# Reshaping a minibinder for a VapC toxin

Our target is a bacterial type II toxin-antitoxin system VapC family toxin.

Target sequence: MRVLLDTTYLYRFMEATAALTENDRRFFGARELQLYASAVSIWEMRLKHNARHASGERKSRFDPDDVIPLLENQGVTFLPMTIRHAARALETPLGHRDPFDELLLVQAQEEGLKLLTVDRLLVSHPLAVSSQDAGP

Starting binder: GPNPLWLFVRGSALSRFMDAIKKNKYTDEAAAKLLEKLFEEAVEVFRAELEKDPDFEEQKRSAFEALKKVGERRLRIAQAQ

Backbone model:
């Protein structure tokens, strides 16, 4: 199965192992997967790492410079953001207007991937898959 | 490719290492021992699944080497502050 990781999954593997769901453990542990990550997700991570709360604390502690080498060691394929990805409309429109989610779905459409997501607003999209709904 | 569960092993170990070096000062030796300990703890969570792969030992070695490079970078940054 060729899956594009949503940005949430990039954060999820950085969490404590107790936060991993049984479905995620089964999905990643028992499957032949080709994993993809988008430059769009890396850029979102950069923005959150650079951004700070009023307290001075970073909005995300995870620096893309730390995450990228771990993804590369795993053999994750990075997708660049192309002119086609920026220009093409979704064949099945997204009901809300989060631009990061829309860009990821367009990339999945244009590259022939499924978007692996935990987002309840995205899971029903025909290009989305969840670890709970994915077959063997 | 290596078992995708190695992403969770390395990510969680790195996250816990970053928490520790934020809270305390570590010598290079103590930090290296800590990182290895956190890595081994994370491996134990997924050992049953990971050991099914005939290349387990090589995947483990490769995963730890990748983690060590990133951990050393984070340690240098923490020490400079």
């Amino acid at each position: 199965m060729r899956v594009l990781l949503d940005t949430t999954y990039l954060y999820r593997f950085m969490e404590a192992t107790a936060a991993l769901t049984e479905n995620d453990r089964r999905f990643f542990g028992a499957r032949e997967l080709q994993l993809y990550a988008s430059a769009v997700s890396i850029w979102e991570m950069r923005l959150k790492h650079n951004a700070r709360h009023a307290s001075g604390e970073r909005k995300s502690r995870f620096d893309p410079d730390d995450v990228i080498p771990l993804l590369e060691n795993q053999g994750v394929t990075f997708l660049p953001m192309t002119i086609r990805h920026a220009a093409r409309a979704l064949e099945t429109p997204l009901g809300h207007r989060d631009p990061f989610d829309e860009l990821l779905l367009v990339q999945a459409q244009e590259e022939g991937l499924k978007l692996l997501t935990v987002d309840r607003l995205l899971v029903s999209h025909p290009l989305a898959v969840s670890s709970q709904d994915a077959g063997p | 490719g290596p078992n995708p569960l190695w992403l969770f092993v390395r990510g969680s170990a790195l996250s816990r290492f970053m928490d520790a070096i934020k809270k305390n000062k570590y010598t290079d030796e103590a930090a290296a021992k800590l990182l290895e300990k956190l890595f081994e703890e994370a491996v134990e969570v997924f050992r049953a699944e990971l050991e099914k792969d005939p290349d387990f030992e090589e995947q483990k070695r490769s995963a730890f080497e990748a983690l060590k490079k990133v951990g050393e970078r984070r340690l240098r940054i923490a020490q400079a502050q």

Every structure and binding outcome we discuss is a computer prediction, not a measurement.

## The first helix and its neighbors

Our first mutant is P4D+E49K+V70A, and predicted binding is much weaker than for its parent, the starting design. In the parent, binder P4 rests against target F28, E49 forms a salt bridge with target R25, and V70 covers target D66, P69 and L70. The edits bring charge beside an aromatic ring, set lysine opposite arginine and shrink a hydrophobic contact. Any could hurt, but the mutant cannot be placed reliably on the target, so we cannot say which does.

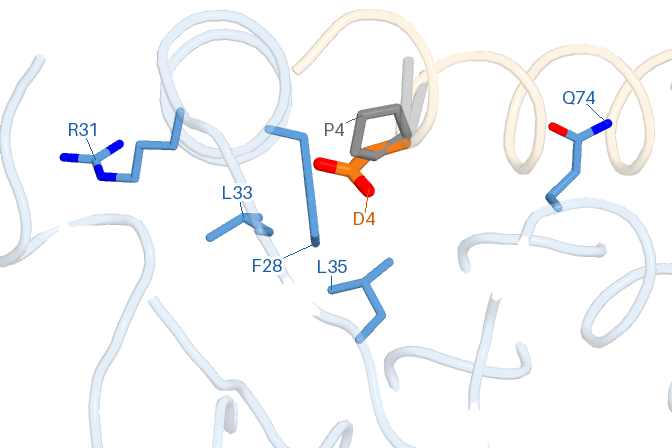
Binder edit P4D near target F28, L33, L35 and Q74, with the old side chain in gray, the new one in orange and target residues in blue. Here and below, any dashes link polar atoms that lie close in one sampled model; some don't hold up in repeat predictions, and the text doesn't count them.

With L5Q alone, predicted binding is weaker. Leucine in the binder's first helix lies across target F28 and G29. Glutamine trades that for a hydrogen bond to the backbone of target R25, and binder E49 loses its salt bridge. The new bond apparently does not repay those losses.

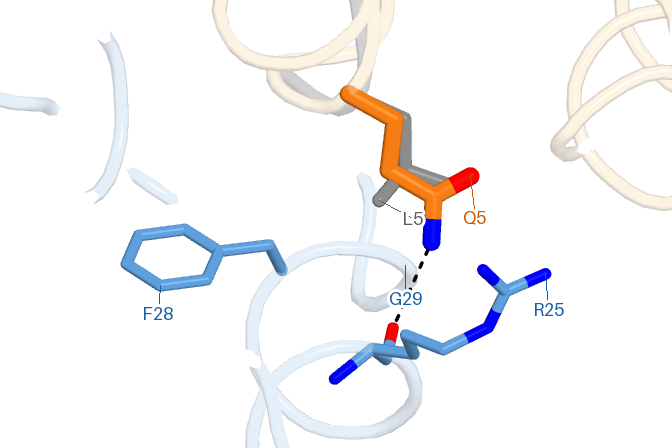
Binder edit L5Q beside target R25, F28 and G29.

R10Q makes predicted binding much stronger. Arginine hydrogen-bonds to target N73, Q74 and the backbone of L70. Glutamine gives up the backbone bond but still touches L70 and bonds to both amides, while binder W6 settles against Q74. A shorter, neutral side chain plausibly suits this uncharged patch and costs less to bury. This mutant becomes the parent.

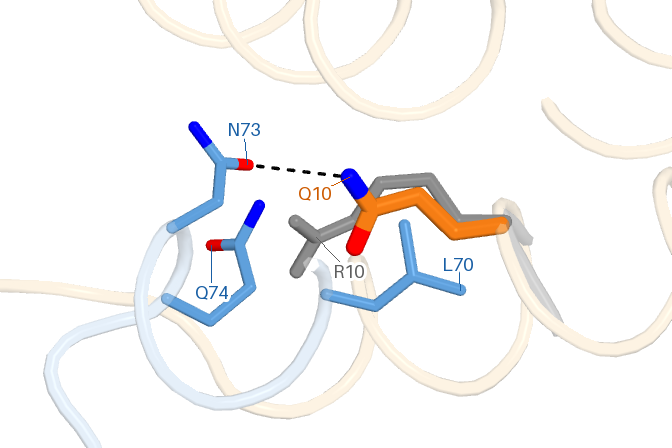
Binder edit R10Q with target L70, N73 and Q74.

A48P, in the second helix, leaves predicted binding about the same. Alanine has no consistent contact with the target, and proline only grazes its R25. Proline can strain a helix, but we see no clear cost here. We keep the parent.

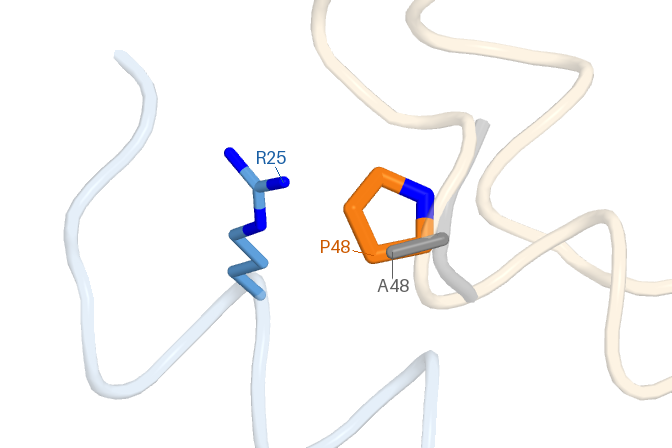
Binder edit A48P near target R25.

For S12D+E49D+R73E, predicted binding is much weaker. Binder D12 gains hydrogen bonds to target F13, A16 and T17, where serine made only light contact. However, D49 touches target R25 without the salt bridge, and the third helix loses R73's salt bridges to target D63, D65 and D66. Turning an acid toward that acidic cluster is a likely culprit, though it is not tested alone.

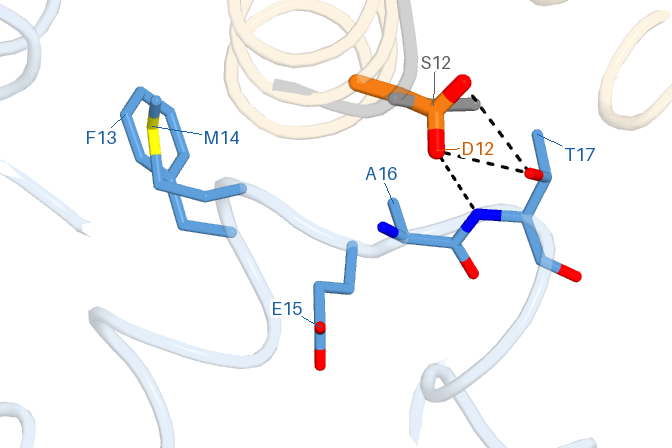
Binder edit S12D alongside target F13, M14, E15, A16 and T17.

Next comes P4K+W6F+A48P, where predicted binding is stronger. Like proline, K4 touches target F28 and L35, but it also reaches L33 and hydrogen-bonds to the backbones of F28 and Q74. Lysine can offer both a long hydrocarbon stem and a polar tip. F6 keeps tryptophan's contact with target Q74, and P48 stays clear. Since A48P did little alone, the gain probably comes from position 4, position 6 or both. All three edits enter the new parent.

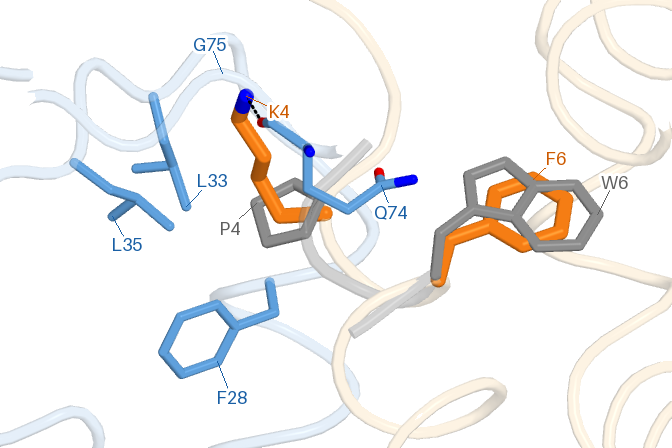
Binder edits P4K and W6F among target F28, L33, L35, Q74 and G75.

## The face that meets target F13 and Q74

Predicted binding is much weaker with F8Y+Q10S+G11I. Tyrosine keeps phenylalanine's contacts with target R12, F13, L20 and F28, while S10 loses the hydrogen bond to target N73. Where glycine only brushed the target, I11 presses against its M14 and F62. Binder S12 and S15 also lose their bonds to the target backbone. Crowding at position 11 could explain that, but the edits remain entangled.

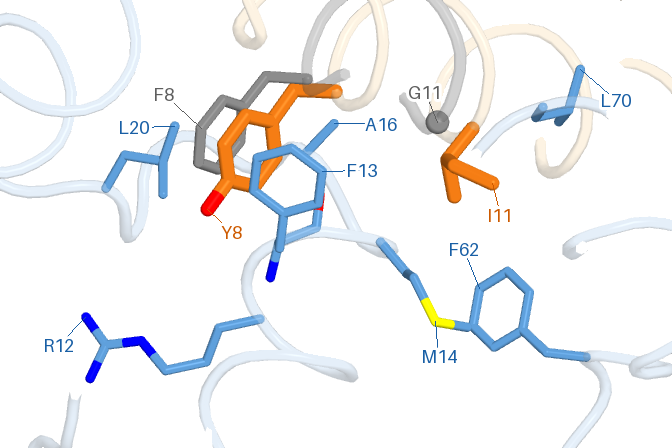
Binder edits F8Y and G11I with target R12, F13, M14, L20 and F62.

L5E+F6I+G11D also gives much weaker predicted binding, and the binder shifts on the target. E5 abandons leucine's contacts with target R25, F28 and G29, while I6 still touches target Q74. D11 gains a salt bridge to target R61, but binder K4 loses its backbone bonds. A new charge pair evidently does not guarantee a better fit overall.

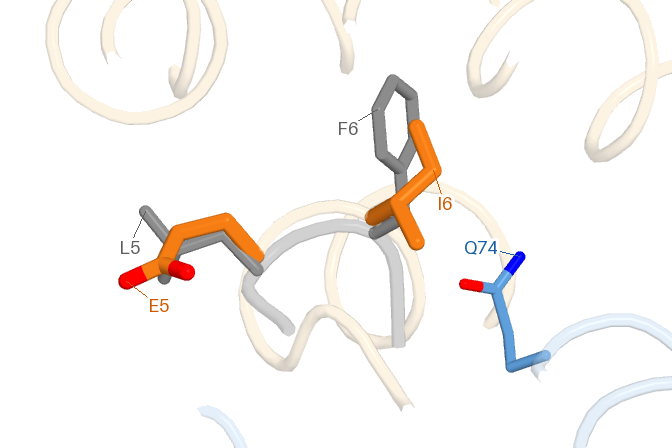
Binder edits L5E and F6I near target Q74, with the old binder laid onto the new pose.

With Q10G+L14I+E49F, we get weaker predicted binding. G10 loses the bond to target N73 and most of the contact with L70, and glycine may also loosen the helix. I14 finds target M14, where leucine only skimmed D66 and L70. F49 lies against target R25 but cannot form a salt bridge. Removing the glutamine is a reasonable suspect, though not an isolated one.

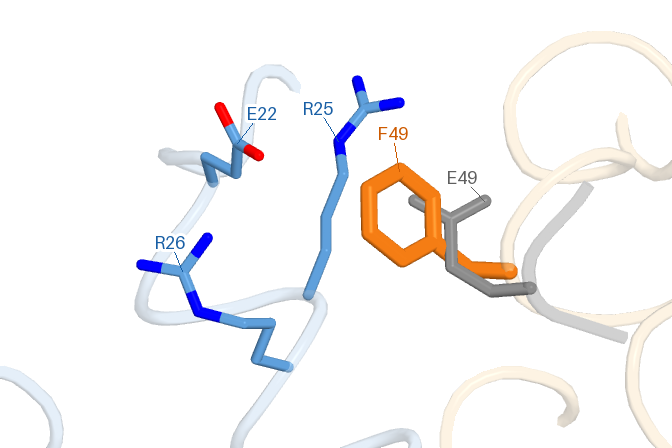
Binder edit E49F near target E22, R25 and R26.

F6M+L7S+A63V leaves predicted binding much weaker. M6 still meets target Q74, and V63, like alanine, only brushes target N73 and Q74. The conspicuous change is at binder position 7: leucine nestles among target F13, L71, Q74 and V76, whereas serine reaches only F13. A small polar side chain probably leaves this largely hydrophobic site underfilled.

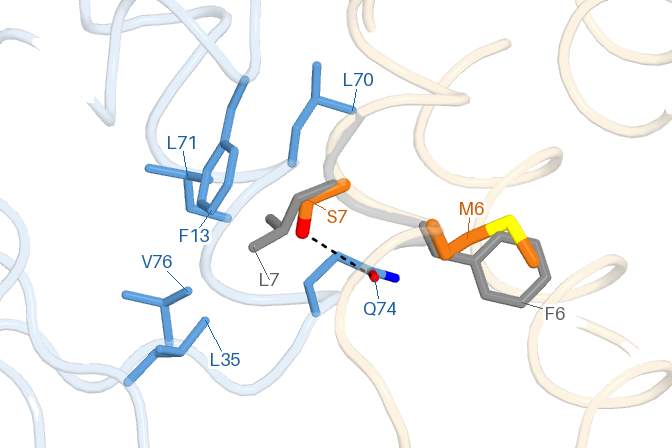
Binder edits L7S and F6M with target F13, L70, L71, Q74 and V76.

## Around target R25 and F28

We meet L5Q again, on the current parent, and predicted binding is essentially unchanged. Glutamine again bonds to the backbone of target R25, but now it also preserves leucine's contacts with F28 and G29. That may be why it is tolerated here, and it shows how an edit can depend on its surroundings. The parent keeps L5.

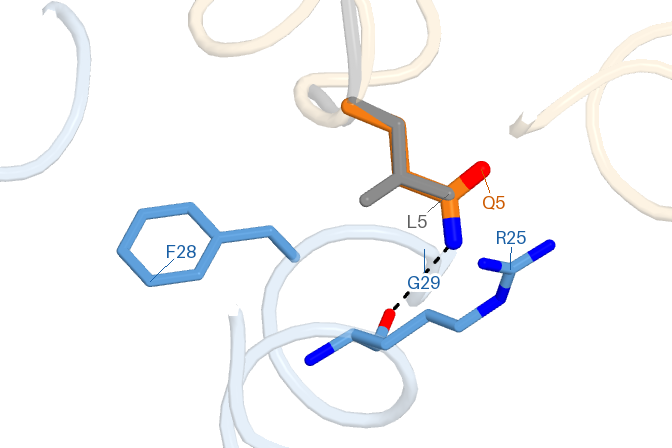
Binder edit L5Q in the current parent, beside target R25, F28 and G29.

The mutant F6L+F8V+E49I has weaker predicted binding. L6 largely withdraws from target Q74, and I49 leaves target R25. V8 touches target F13, T17 and L20, but misses R12 and F28, which phenylalanine reaches. Valine may be too small to span that surface, although the other edits could contribute.

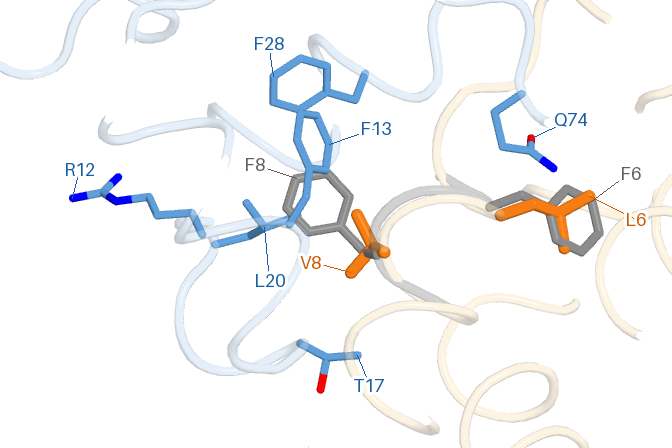
Binder edits F8V and F6L with target R12, F13, T17, L20, F28 and Q74.

E49Q by itself makes little difference to predicted binding. Glutamine loses the salt bridge and only grazes target R25. So that charge pair appears dispensable in this parent, and we should hesitate to blame its loss for earlier setbacks. E49 stays.

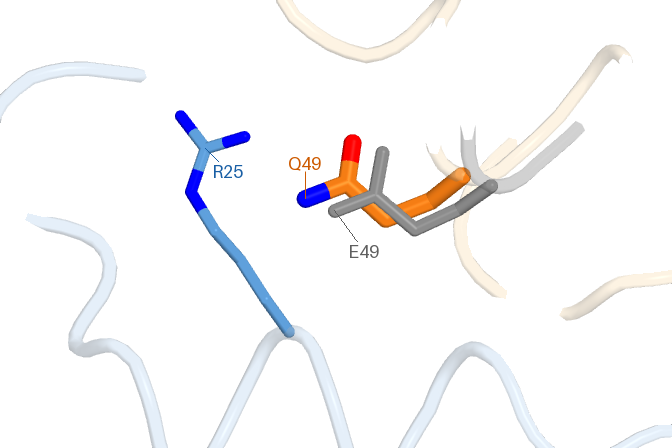
Binder edit E49Q opposite target R25.

## Along the first helix and its leading loop

For G11Y, predicted binding is weaker. Glycine makes only light contact, whereas tyrosine touches target F13, M14, V67 and L70 and hydrogen-bonds to the V67 backbone. Yet binder S12 and S15 lose their bonds to the backbones of target F13 and M14, just as in the mutant carrying I11. This single edit suggests that bulk here keeps the helix from seating closely.

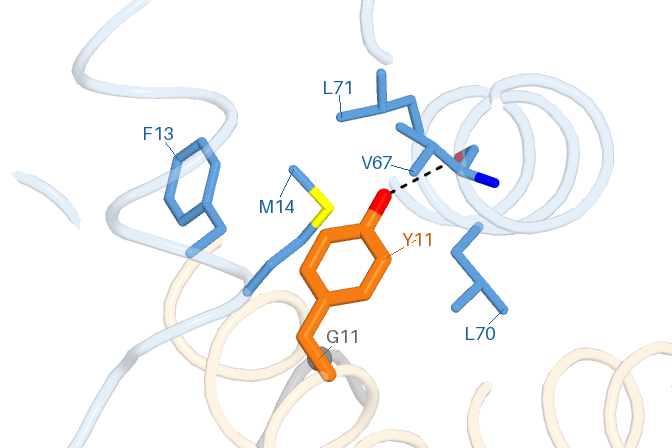
Binder edit G11Y among target F13, M14, V67, L70 and L71.

N3D, in the binder's opening loop, has no clear effect on predicted binding. Asparagine touches target G29 and bonds to its backbone; aspartate only brushes target Q74. Meanwhile, binder Q10 regains a hydrogen bond to Q74, which may offset the loss. The parent is unchanged.

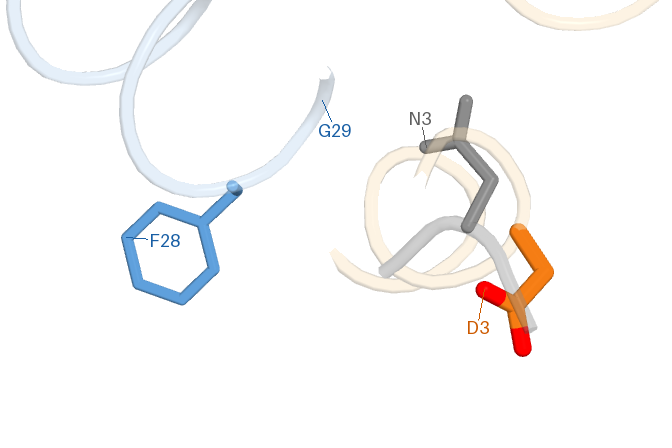
Binder edit N3D near target F28 and G29.

L5R+S12A+E49A yields weaker predicted binding. R5 bonds to the backbones of target R25 and F28 but no longer lies against F28 as leucine does. A12 loses the backbone bond to target F13, and A49 leaves the interface. Binder S15 also lets go of target R61 and F62. Several modest losses may be adding up.

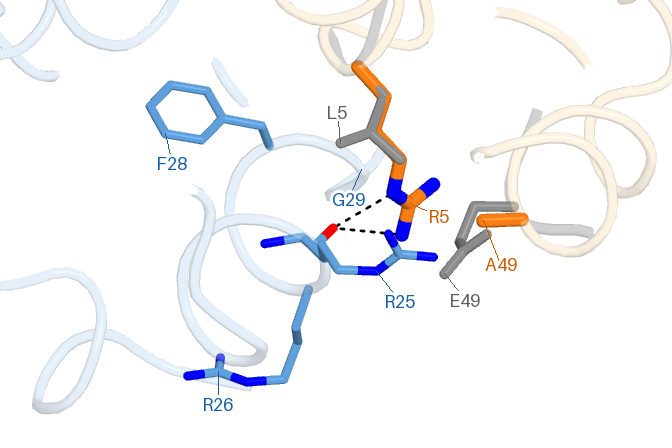
Binder edits L5R and E49A with target R25, R26, F28 and G29.

With L14M, predicted binding holds roughly steady. Leucine only skims target D66 and L70, and methionine makes no lasting contact, so there seems little to gain or lose in this swap. We keep leucine.

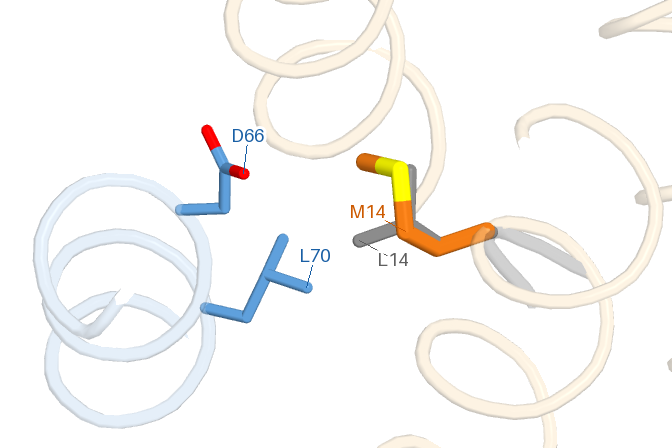
Binder edit L14M near target D66 and L70.

## What this target wants

The best design overall is P4K+W6F+R10Q+A48P, with much stronger predicted binding than the starting design.

Final binder: GPNKLFLFVQGSALSRFMDAIKKNKYTDEAAAKLLEKLFEEAVEVFRPELEKDPDFEEQKRSAFEALKKVGERRLRIAQAQ

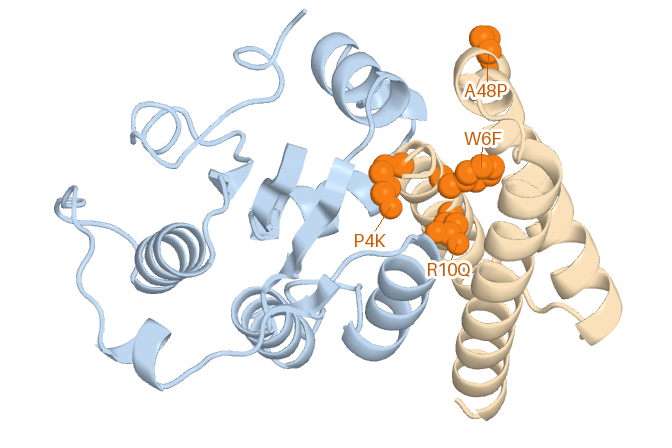
The final complex, with the target in pale blue, the binder in pale orange and side chains changed from the start as orange spheres.

The predictions favor a closely seated first helix. Binder L7 and F8 supply substantial hydrophobic side chains around target F13, while L5 covers F28 and G29. The clearest single lesson is position 10, where neutral glutamine outperforms arginine beside target L70 and N73. Lysine at 4 and phenylalanine at 6 are favored as a pair. Glycine at 11 appears to leave room for S12 and S15 to bond to the target backbone.

On the second helix, binder V45 and F46 rest on target T17, with F46 also reaching L20 and R25. On the third, V70 provides hydrophobic contact, and R73 and R74 supply positive charge beside the acidic patch around target D66. Positions 3, 14, 48 and 49 each tolerate the single edit tried.

The predictions argue against bulk at binder position 11. Less certainly, because these edits come in groups, they discourage shrinking 7, 8 or 10, or placing acids at 4, 5 or 73. Above all, they favor preserving the fit of the whole helix over adding contacts at any one residue.